The target is the TrpR-related protein YerC/YecD from Eubacteriales.

Target sequence: MLKLFEVLARIDDEEECRALFEDLCTYAEIEKMEQRIACAQMLLDGETYNSIIEKTDISSATLSRVSRCIRHGSGGYSRVLAGLREEDDKC

Starting nanobody (VHH), numbered sequentially along the chain: QVQLQESGGGLVQAGGSLRLSCKASGIDFSDADMTWYRQAPGKERELVALILEDDMSITVDSVKGRFTISRDNVQNTVYLEMNNLKPEDTAVYYCNALEFDEDVEYWGQGTQVTVSS

Predicted starting complex, target first:
């Protein structure tokens, strides 16, 4: 029996990934994840809490959760997002 | 079951001070992020201040220097110290808790703050 992350690690197509997440998740769950990824990118770019609150409609709950994960979490935001931004800079 | 109980509101003259309290039960308070919101009549609820589990705190620009958020993890209570109050601070003030593991927000019932000129 394949586990969740074993399945996810084998997907290399955005449309297949989207289709799987749309079956696994509600619309609201996907929206929450989108907000978290956007928030993480802003924090990693050096935006302050006040700046994010003032210029976006990201909730304080999302901001506090993502901030905690960047500071004290598993490192997923930092490692994955930093790698993707490095690739974009080289293109 | 989770309960958030606000207290400390009331009527105060402009330039005065109030201290709001929110006592929490039924959550792992030391691992919760705590927030104060307010809602004035006819307006949307707005963020006032938040304090993270590690005591890092933020207040919005409209109340910066006047309001201070703090927490007491022994008493399971978050505070909002409000100084130099203005009529535009008149609102119902709500306590909010984010329990990290379940990604669930809890809300208090609110406490009225009225600032007369």
């Amino acid at each position: 029996m394949l586990k969740l992350f074993e399945v996810l690690a084998r997907i290399d197509d955005e449309e297949e990934c989207r289709a799987l997440f749309e079956d696994l998740c509600t619309y609201a769950e996907i929206e929450k994840m989108e907000q978290r990824i956007a928030c993480a990118q802003m924090l990693l770019d050096g935006e302050t809490y006040n700046s994010i609150i003032e210029k976006t409609d990201i909730s304080s709950a999302t901001l506090s959760r993502v901030s905690r994960c960047i500071r004290h979490g598993s490192g997923g935001y930092s490692r994955v997002l930093a790698g993707l931004r490095e690739e974009d800079d080289k293109c | 079951q989770v309960q958030l109980q606000e207290s400390g509101g009331g009527l105060v003259q402009a330039g005065g001070s109030l201290r709001l309290s929110c006592k929490a039960s039924g959550i792992d308070f030391s691992d919760a992020d705590m927030t104060w919101y307010r809602q004035a009549p006819g307006k949307e609820r707005e963020l006032v201040a938040l304090i993270l589990e590690d005591d890092m705190s933020i207040t919005v620009d409209s109340v910066k220097g006047r309001f201070t958020i703090s927490r007491d993890n022994v008493q399971n209570t978050v505070y909002l110290e409000m100084n130099n109050l203005k009529p535009e601070d008149t609102a119902v003030y709500y306590c909010n808790a984010l329990e990290f593991d379940e990604d669930v927000e809890y809300w208090g019932q609110g406490t009225q703050v009225t600032v007369s000129s």

All structures and binding outcomes described here are computed, not measured.

## Variant 1: F100Y

The F100Y variant is predicted to leave the nanobody less able to bind the target. The mutation adds a hydroxyl to an aromatic ring in CDR3. Neither version can be placed reliably on the target, so contacts cannot explain the loss. The starting design remains the baseline.

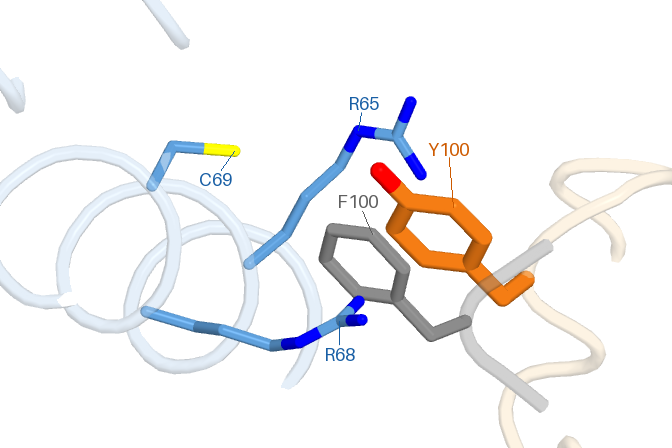
F100Y is shown with the old side chain in gray, the new one in orange, and target Arg65, Arg68 and Cys69 in blue. Throughout, dashed lines are the polar contacts of just the one model drawn; a bond that most other predictions lack is treated as absent in the text.

## Variant 2: D33E/L50F/L52Y

For the D33E/L50F/L52Y variant, predicted binding is weaker than that of the baseline. An acidic side chain in CDR1 grows longer, and two CDR2 leucines become aromatic. The binding geometry stays uncertain, and no single mutation can be blamed. All three are dropped.

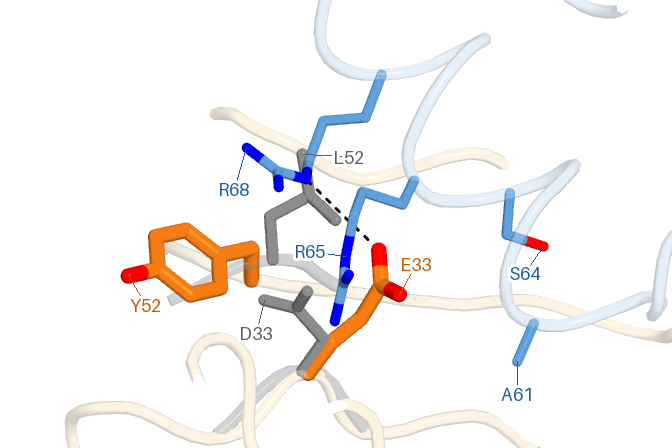
D33E and L52Y appear with target Ala61, Ser64, Arg65 and Arg68, with the old binder laid onto the new pose.

## Variant 3: L50S/M56L/D101W

The binder receives L50S/M56L/D101W, and the computed outcome is a decline in binding. CDR2 trades a leucine for a small polar residue and a methionine for a branched one, while CDR3 swaps an acid for a bulky indole. There is no dependable model of the complex to interpret, and the baseline stands.

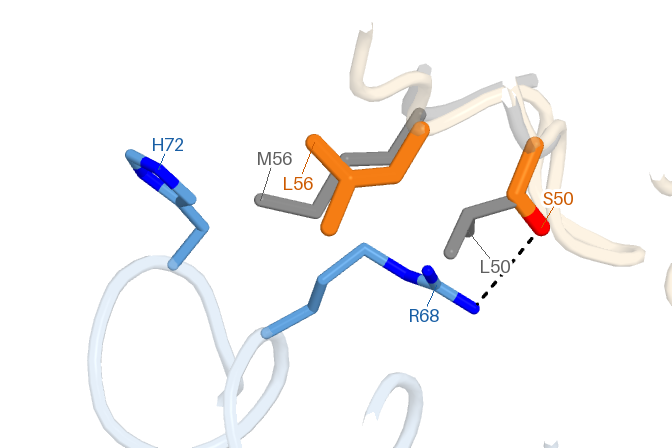
M56L and L50S are drawn with target Arg68 and His72, with the old binder superimposed on the new pose.

## Variant 4: T59S

The T59S variant is expected to leave the binder about as able to bind as before. Serine keeps the hydroxyl at this CDR2 position and gives up a methyl group. How the nanobody docks is still unresolved, and Thr59 is retained.

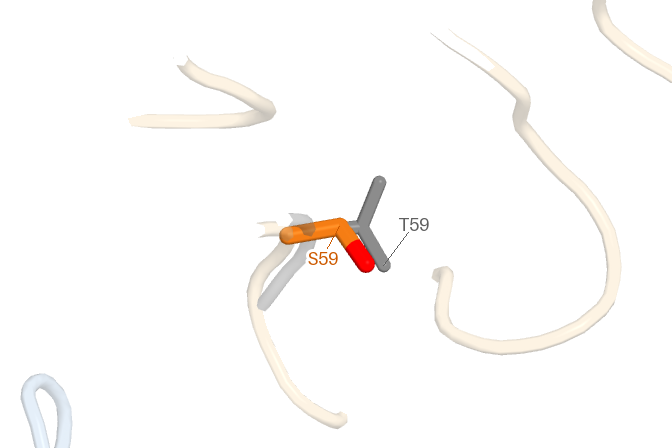
T59S is shown with the old binder laid onto the new pose and no target residue close enough to draw.

## Variant 5: D31N

With D31N, modelled binding is weaker than the baseline's. The mutation removes a negative charge from CDR1 while nearly preserving the side chain's shape. That charge may matter, but neither complex is certain enough to identify a partner for it. The binder keeps Asp31.

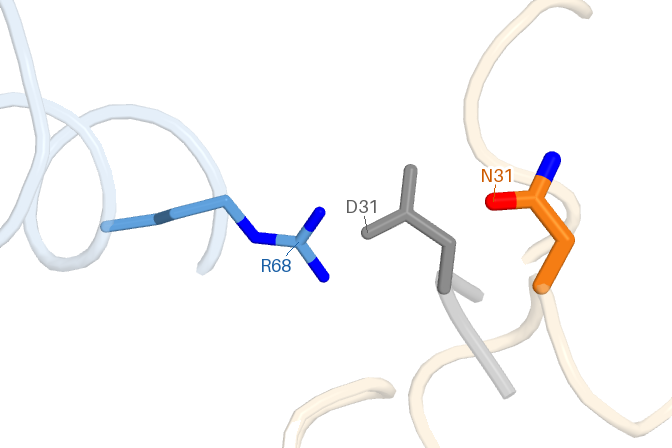
D31N is shown with target Arg68.

## Variant 6: D31E

The mutation D31E is made, and the predicted result is a decline in binding. Glutamate keeps the charge but extends it by a methylene. Together with D31N, this suggests that both the length and the charge of binder Asp31 count, although there are no trustworthy contacts to confirm it. The baseline is unchanged.

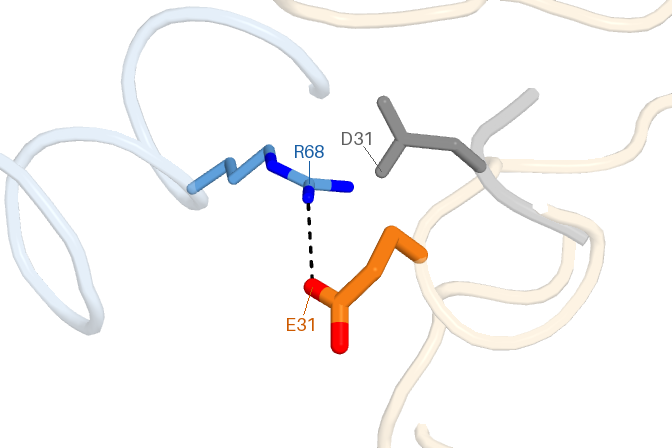
D31E is drawn alongside target Arg68.

## Variant 7: D31Q/T35R/F100Y

The D31Q/T35R/F100Y variant is predicted to make the nanobody a poorer binder. CDR1 loses an acid and gains a base, and the CDR3 ring gains a hydroxyl. Placement on the target remains ambiguous. F100Y is unfavorable alone, but its share of this loss is unknown, and none of the three is kept.

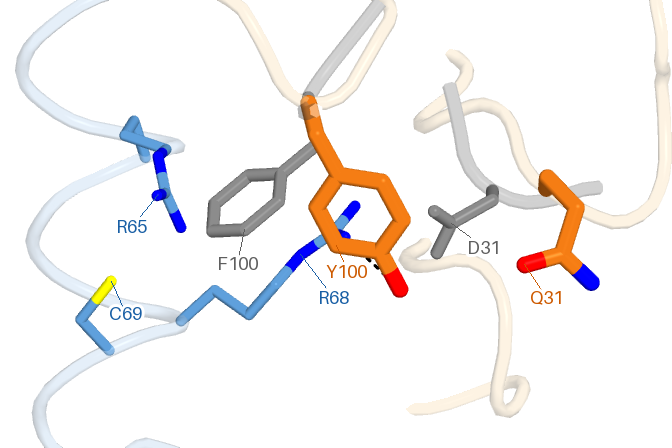
F100Y and D31Q appear with target Arg65, Arg68 and Cys69.

## Variant 8: L98F

For the L98F variant, computed binding is far stronger than that of the baseline. With leucine at this CDR3 position, the nanobody has no well-defined place on the target. With phenylalanine it settles onto a helical surface, where the ring lies against target Ala61, Ser64 and Arg65.

A broad, flat ring plausibly covers the small alanine and serine side chains and the aliphatic stem of the arginine more fully than leucine can. L98F enters the baseline.

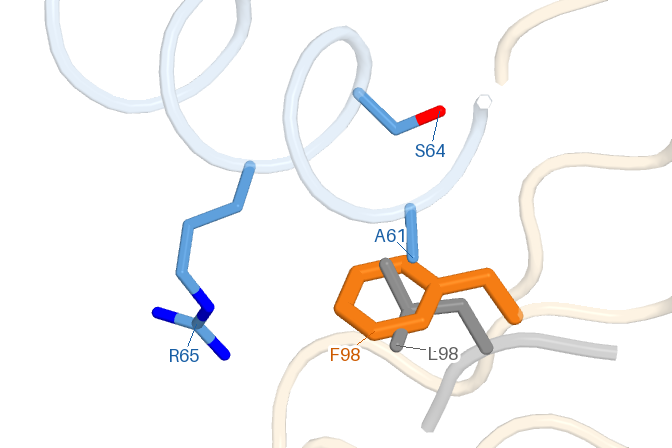
L98F is shown with target Ala61, Ser64 and Arg65.

## Variant 9: L52F

The binder receives L52F, and the modelled outcome is an improvement in binding. In CDR2, Leu52 rests against target Ser64, whereas Phe52 meets target Tyr49 and Ser67. The larger ring probably helps by reaching an aromatic partner.

Elsewhere, binder Met56 comes into contact with target Arg71, and binder Asp61 gains a hydrogen bond to target Asn50, so some of the benefit may be indirect. L52F is carried forward with L98F.

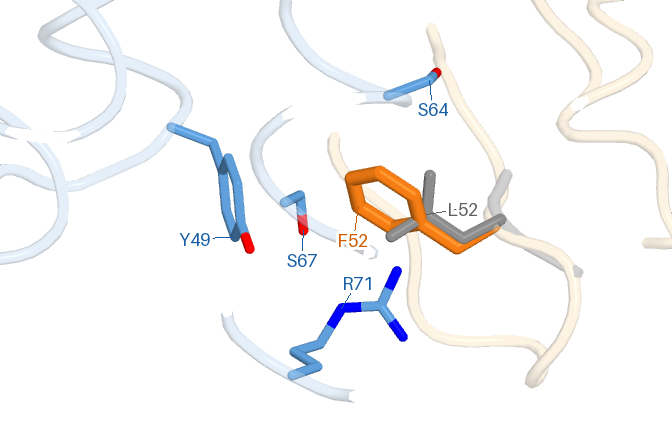
L52F is drawn with target Tyr49, Ser64, Ser67 and Arg71.

## Variant 10: D31P/D33S/F100N

The D31P/D33S/F100N variant is expected to leave the binder far less able to bind. In the baseline, Asp31 and Asp33 of CDR1 both form salt bridges with target Arg68. Asp31 also makes a backbone hydrogen bond to that arginine, and Asp33 nestles against target Ser64 and hydrogen-bonds to it. Pro31 has no lasting contact, and Ser33 only grazes Ser64.

In CDR3, Phe100 lies across target Arg65, Arg68 and Cys69. Asn100 hydrogen-bonds with Arg65 but keeps only the packing against Arg68. Binder Asp103 leaves Arg65 for target Lys32, and binder Asp101 pairs with Arg68. These new salt bridges apparently cannot offset the losses, though the three mutations' effects are not separable. The variant is discarded.

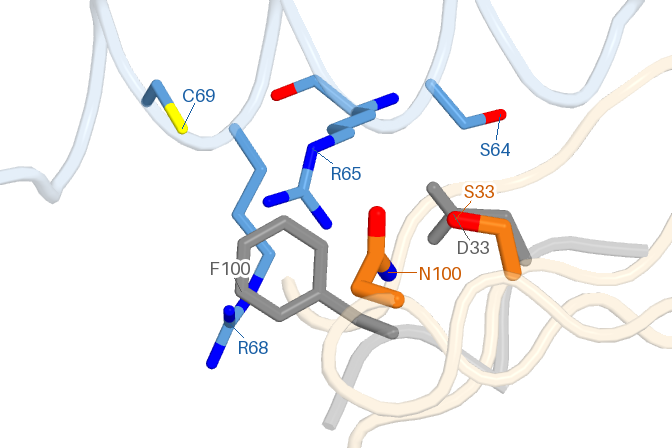
F100N and D33S appear with target Ser64, Arg65, Arg68 and Cys69.

## Variant 11: F52Y/D54E/F98I

With F52Y/D54E/F98I, predicted binding is far weaker than the baseline's. The mutations alter the binder's Phe52 ring beside target Tyr49 and Ser67, its Asp54 salt bridge to target Arg71, and its Phe98 ring over target Ala61, Ser64 and Arg65. The variant no longer docks convincingly.

Returning to an aliphatic residue at position 98 is a likely contributor, given how leucine fares there, but F98I is not tested alone. The baseline stands.

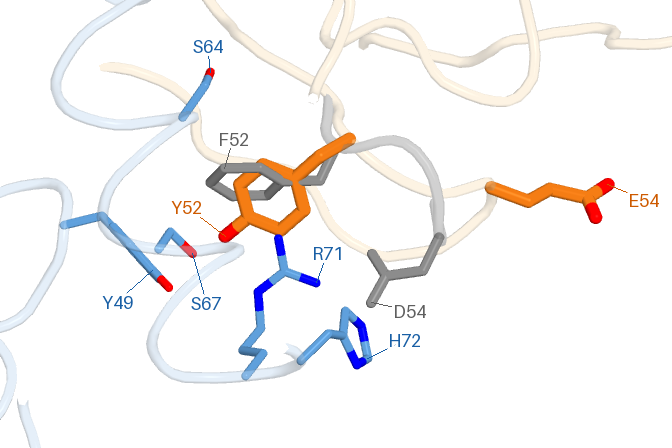
F52Y and D54E are shown with target Tyr49, Ser64, Ser67, Arg71 and His72, with the variant laid onto the earlier design's pose.

## Variant 12: D33Y

The mutation D33Y is made in CDR1, and the computed result is a steep decline in binding. Binder Asp33 engages target Ser64 and Arg68 with one short, charged side chain. Tyrosine cannot form the salt bridge and may be too large for the space. The complex becomes too uncertain to assign new contacts, and Asp33 stays.

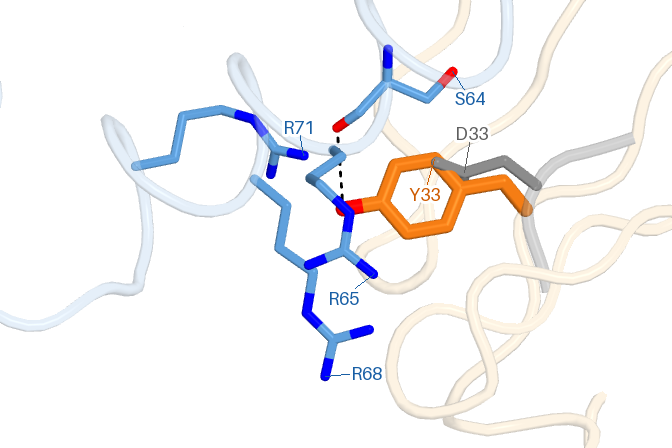
D33Y is drawn with target Ser64, Arg65, Arg68 and Arg71.

## Variant 13: I58V

The I58V variant is predicted to leave the binder's ability to bind about the same. Both isoleucine and valine at this CDR2 position sit against target Tyr49, so the extra carbon of isoleucine seems dispensable. The baseline keeps Ile58.

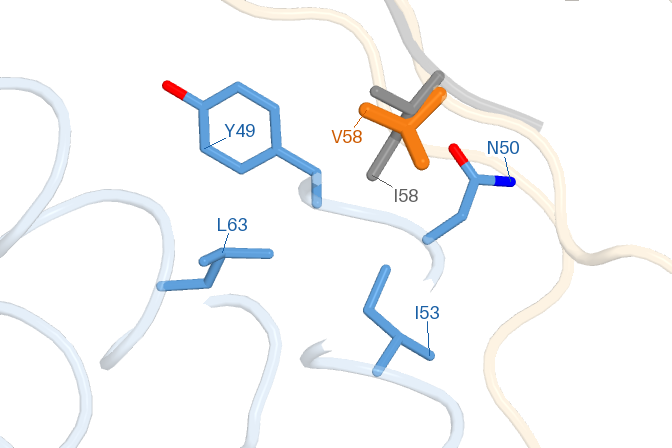
I58V appears with target Tyr49, Asn50, Ile53 and Leu63.

## Variant 14: V104A

For the V104A variant, modelled binding is on par with that of the baseline. Neither valine nor alanine at this CDR3 position touches the target consistently, which probably explains why trimming the side chain matters so little. The mutation is not adopted.

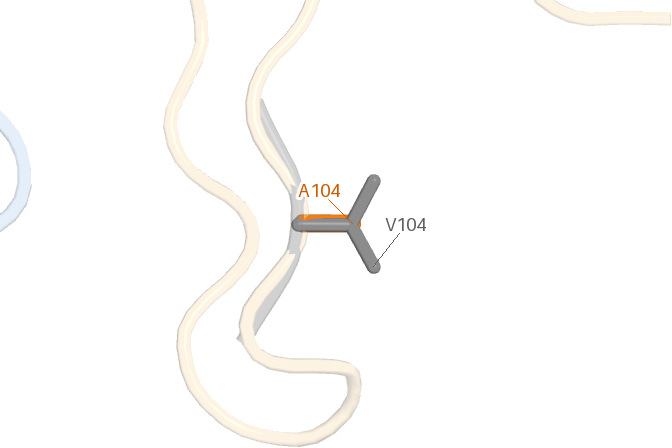
V104A is shown with no target residue near enough to draw.

## Variant 15: D33Q

The binder receives D33Q, and the predicted outcome is a large decline in binding. Glutamine can still form hydrogen bonds, but it is longer than aspartate and has no charge to pair with target Arg68. The nanobody again loses its defined placement.

Since both an aromatic residue and a flexible amide do badly here, the site by target Ser64 and Arg68 seems to call for a short acid. Binder Asp33 is retained.

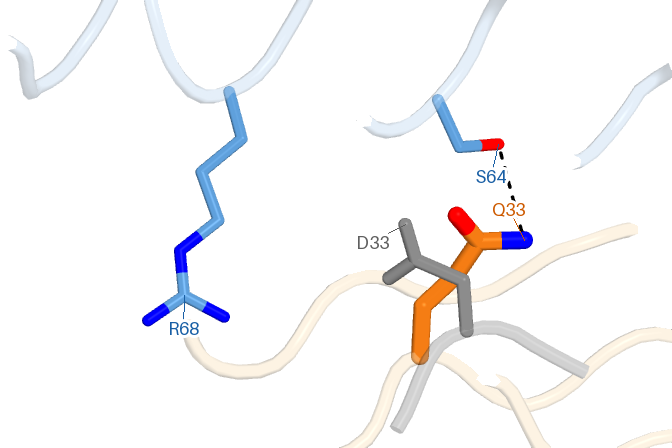
D33Q is drawn with target Ser64 and Arg68.

## Variant 16: F52N

The F52N variant is expected to leave the binder less able to bind. The CDR2 ring that meets target Tyr49 and Ser67 gives way to a small amide that only brushes target Arg71. Binder Thr35 and Tyr37 also stop packing against target Ser60, and Tyr37 loses its hydrogen bond to that residue's backbone.

Binder Glu53 and Asp54 gain hydrogen bonds to target His72, but these apparently do not make up for the lost packing. Phe52 stays in the baseline.

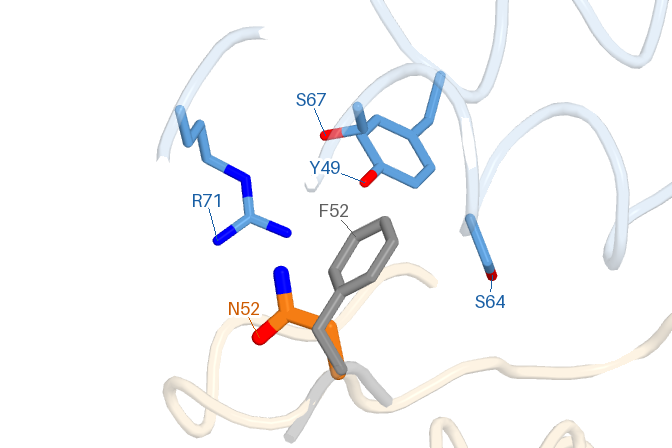
F52N appears with target Tyr49, Ser64, Ser67 and Arg71.

## Variant 17: L50K/S57P/I58V

With L50K/S57P/I58V, all in CDR2, computed binding is stronger than the baseline's. Binder Leu50 leans on target Leu63, whereas Lys50 hydrogen-bonds to target Ser60 and Ser64, a role suited to its long chain and terminal amine. Position 57 has no persistent target contact as serine or proline, though proline may stiffen the loop. Val58 keeps the contact with target Tyr49 and adds target Asn50 and Ile53.

Other binder residues adjust. Phe52 now reaches target Leu63, Val60 rests on target Glu54, and Asp61 makes a backbone hydrogen bond to that glutamate. Thr35 loses its packing against target Ser60, and Tyr37 its hydrogen bonds to the same serine.

I58V alone is about neutral, so the gain presumably involves Lys50, Pro57 or the combination. All three mutations are kept.

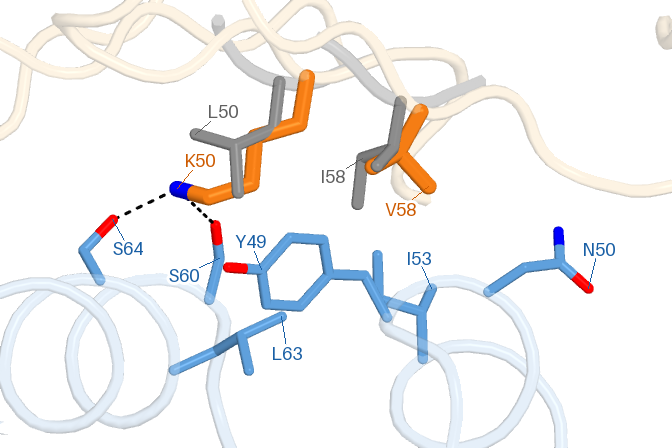
I58V and L50K are shown with target Tyr49, Asn50, Ile53, Ser60, Leu63 and Ser64.

## What the target wants from a binder

The best design overall carries L50K/L52F/S57P/I58V/L98F. It has a confidently modelled interface and is predicted to bind far better than the starting nanobody.

Final sequence: QVQLQESGGGLVQAGGSLRLSCKASGIDFSDADMTWYRQAPGKERELVAKIFEDDMPVTVDSVKGRFTISRDNVQNTVYLEMNNLKPEDTAVYYCNAFEFDEDVEYWGQGTQVTVSS

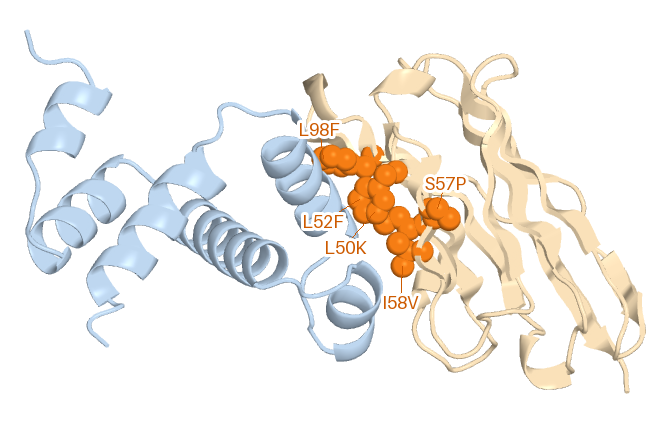
The whole final complex is shown with the target in pale blue, the binder in pale orange, and side chains that differ from the start as orange spheres.

The predictions favor aromatic rings laid against the target's helices. The clearest case is binder Phe98, over target Ala61, Ser64 and Arg65. Binder Phe52, against target Tyr49 and Leu63 in the final complex, outperforms both leucine and asparagine. Binder Phe100 covers target Arg65, Arg68 and Cys69.

They also favor acids facing the target's arginines. Binder Asp31, Asp33 and Glu53 pair with target Arg68, binder Glu53 and Asp54 with Arg71, and binder Asp103 with Arg36 and Arg65. Single mutations support aspartate at positions 31 and 33, while the case for the other acids rests mainly on their modelled contacts.

The best design also offers a hydrogen-bond donor, Lys50, to target Ser60 and Ser64, although its benefit is seen only in combination. At binder position 58, either valine or isoleucine suits target Tyr49, and position 104 tolerates alanine.

The predictions argue against neutralizing or enlarging binder Asp31 and Asp33, giving up the phenylalanines at positions 52 and 98, and replacing Phe100, where even an added hydroxyl is unfavorable in the starting design.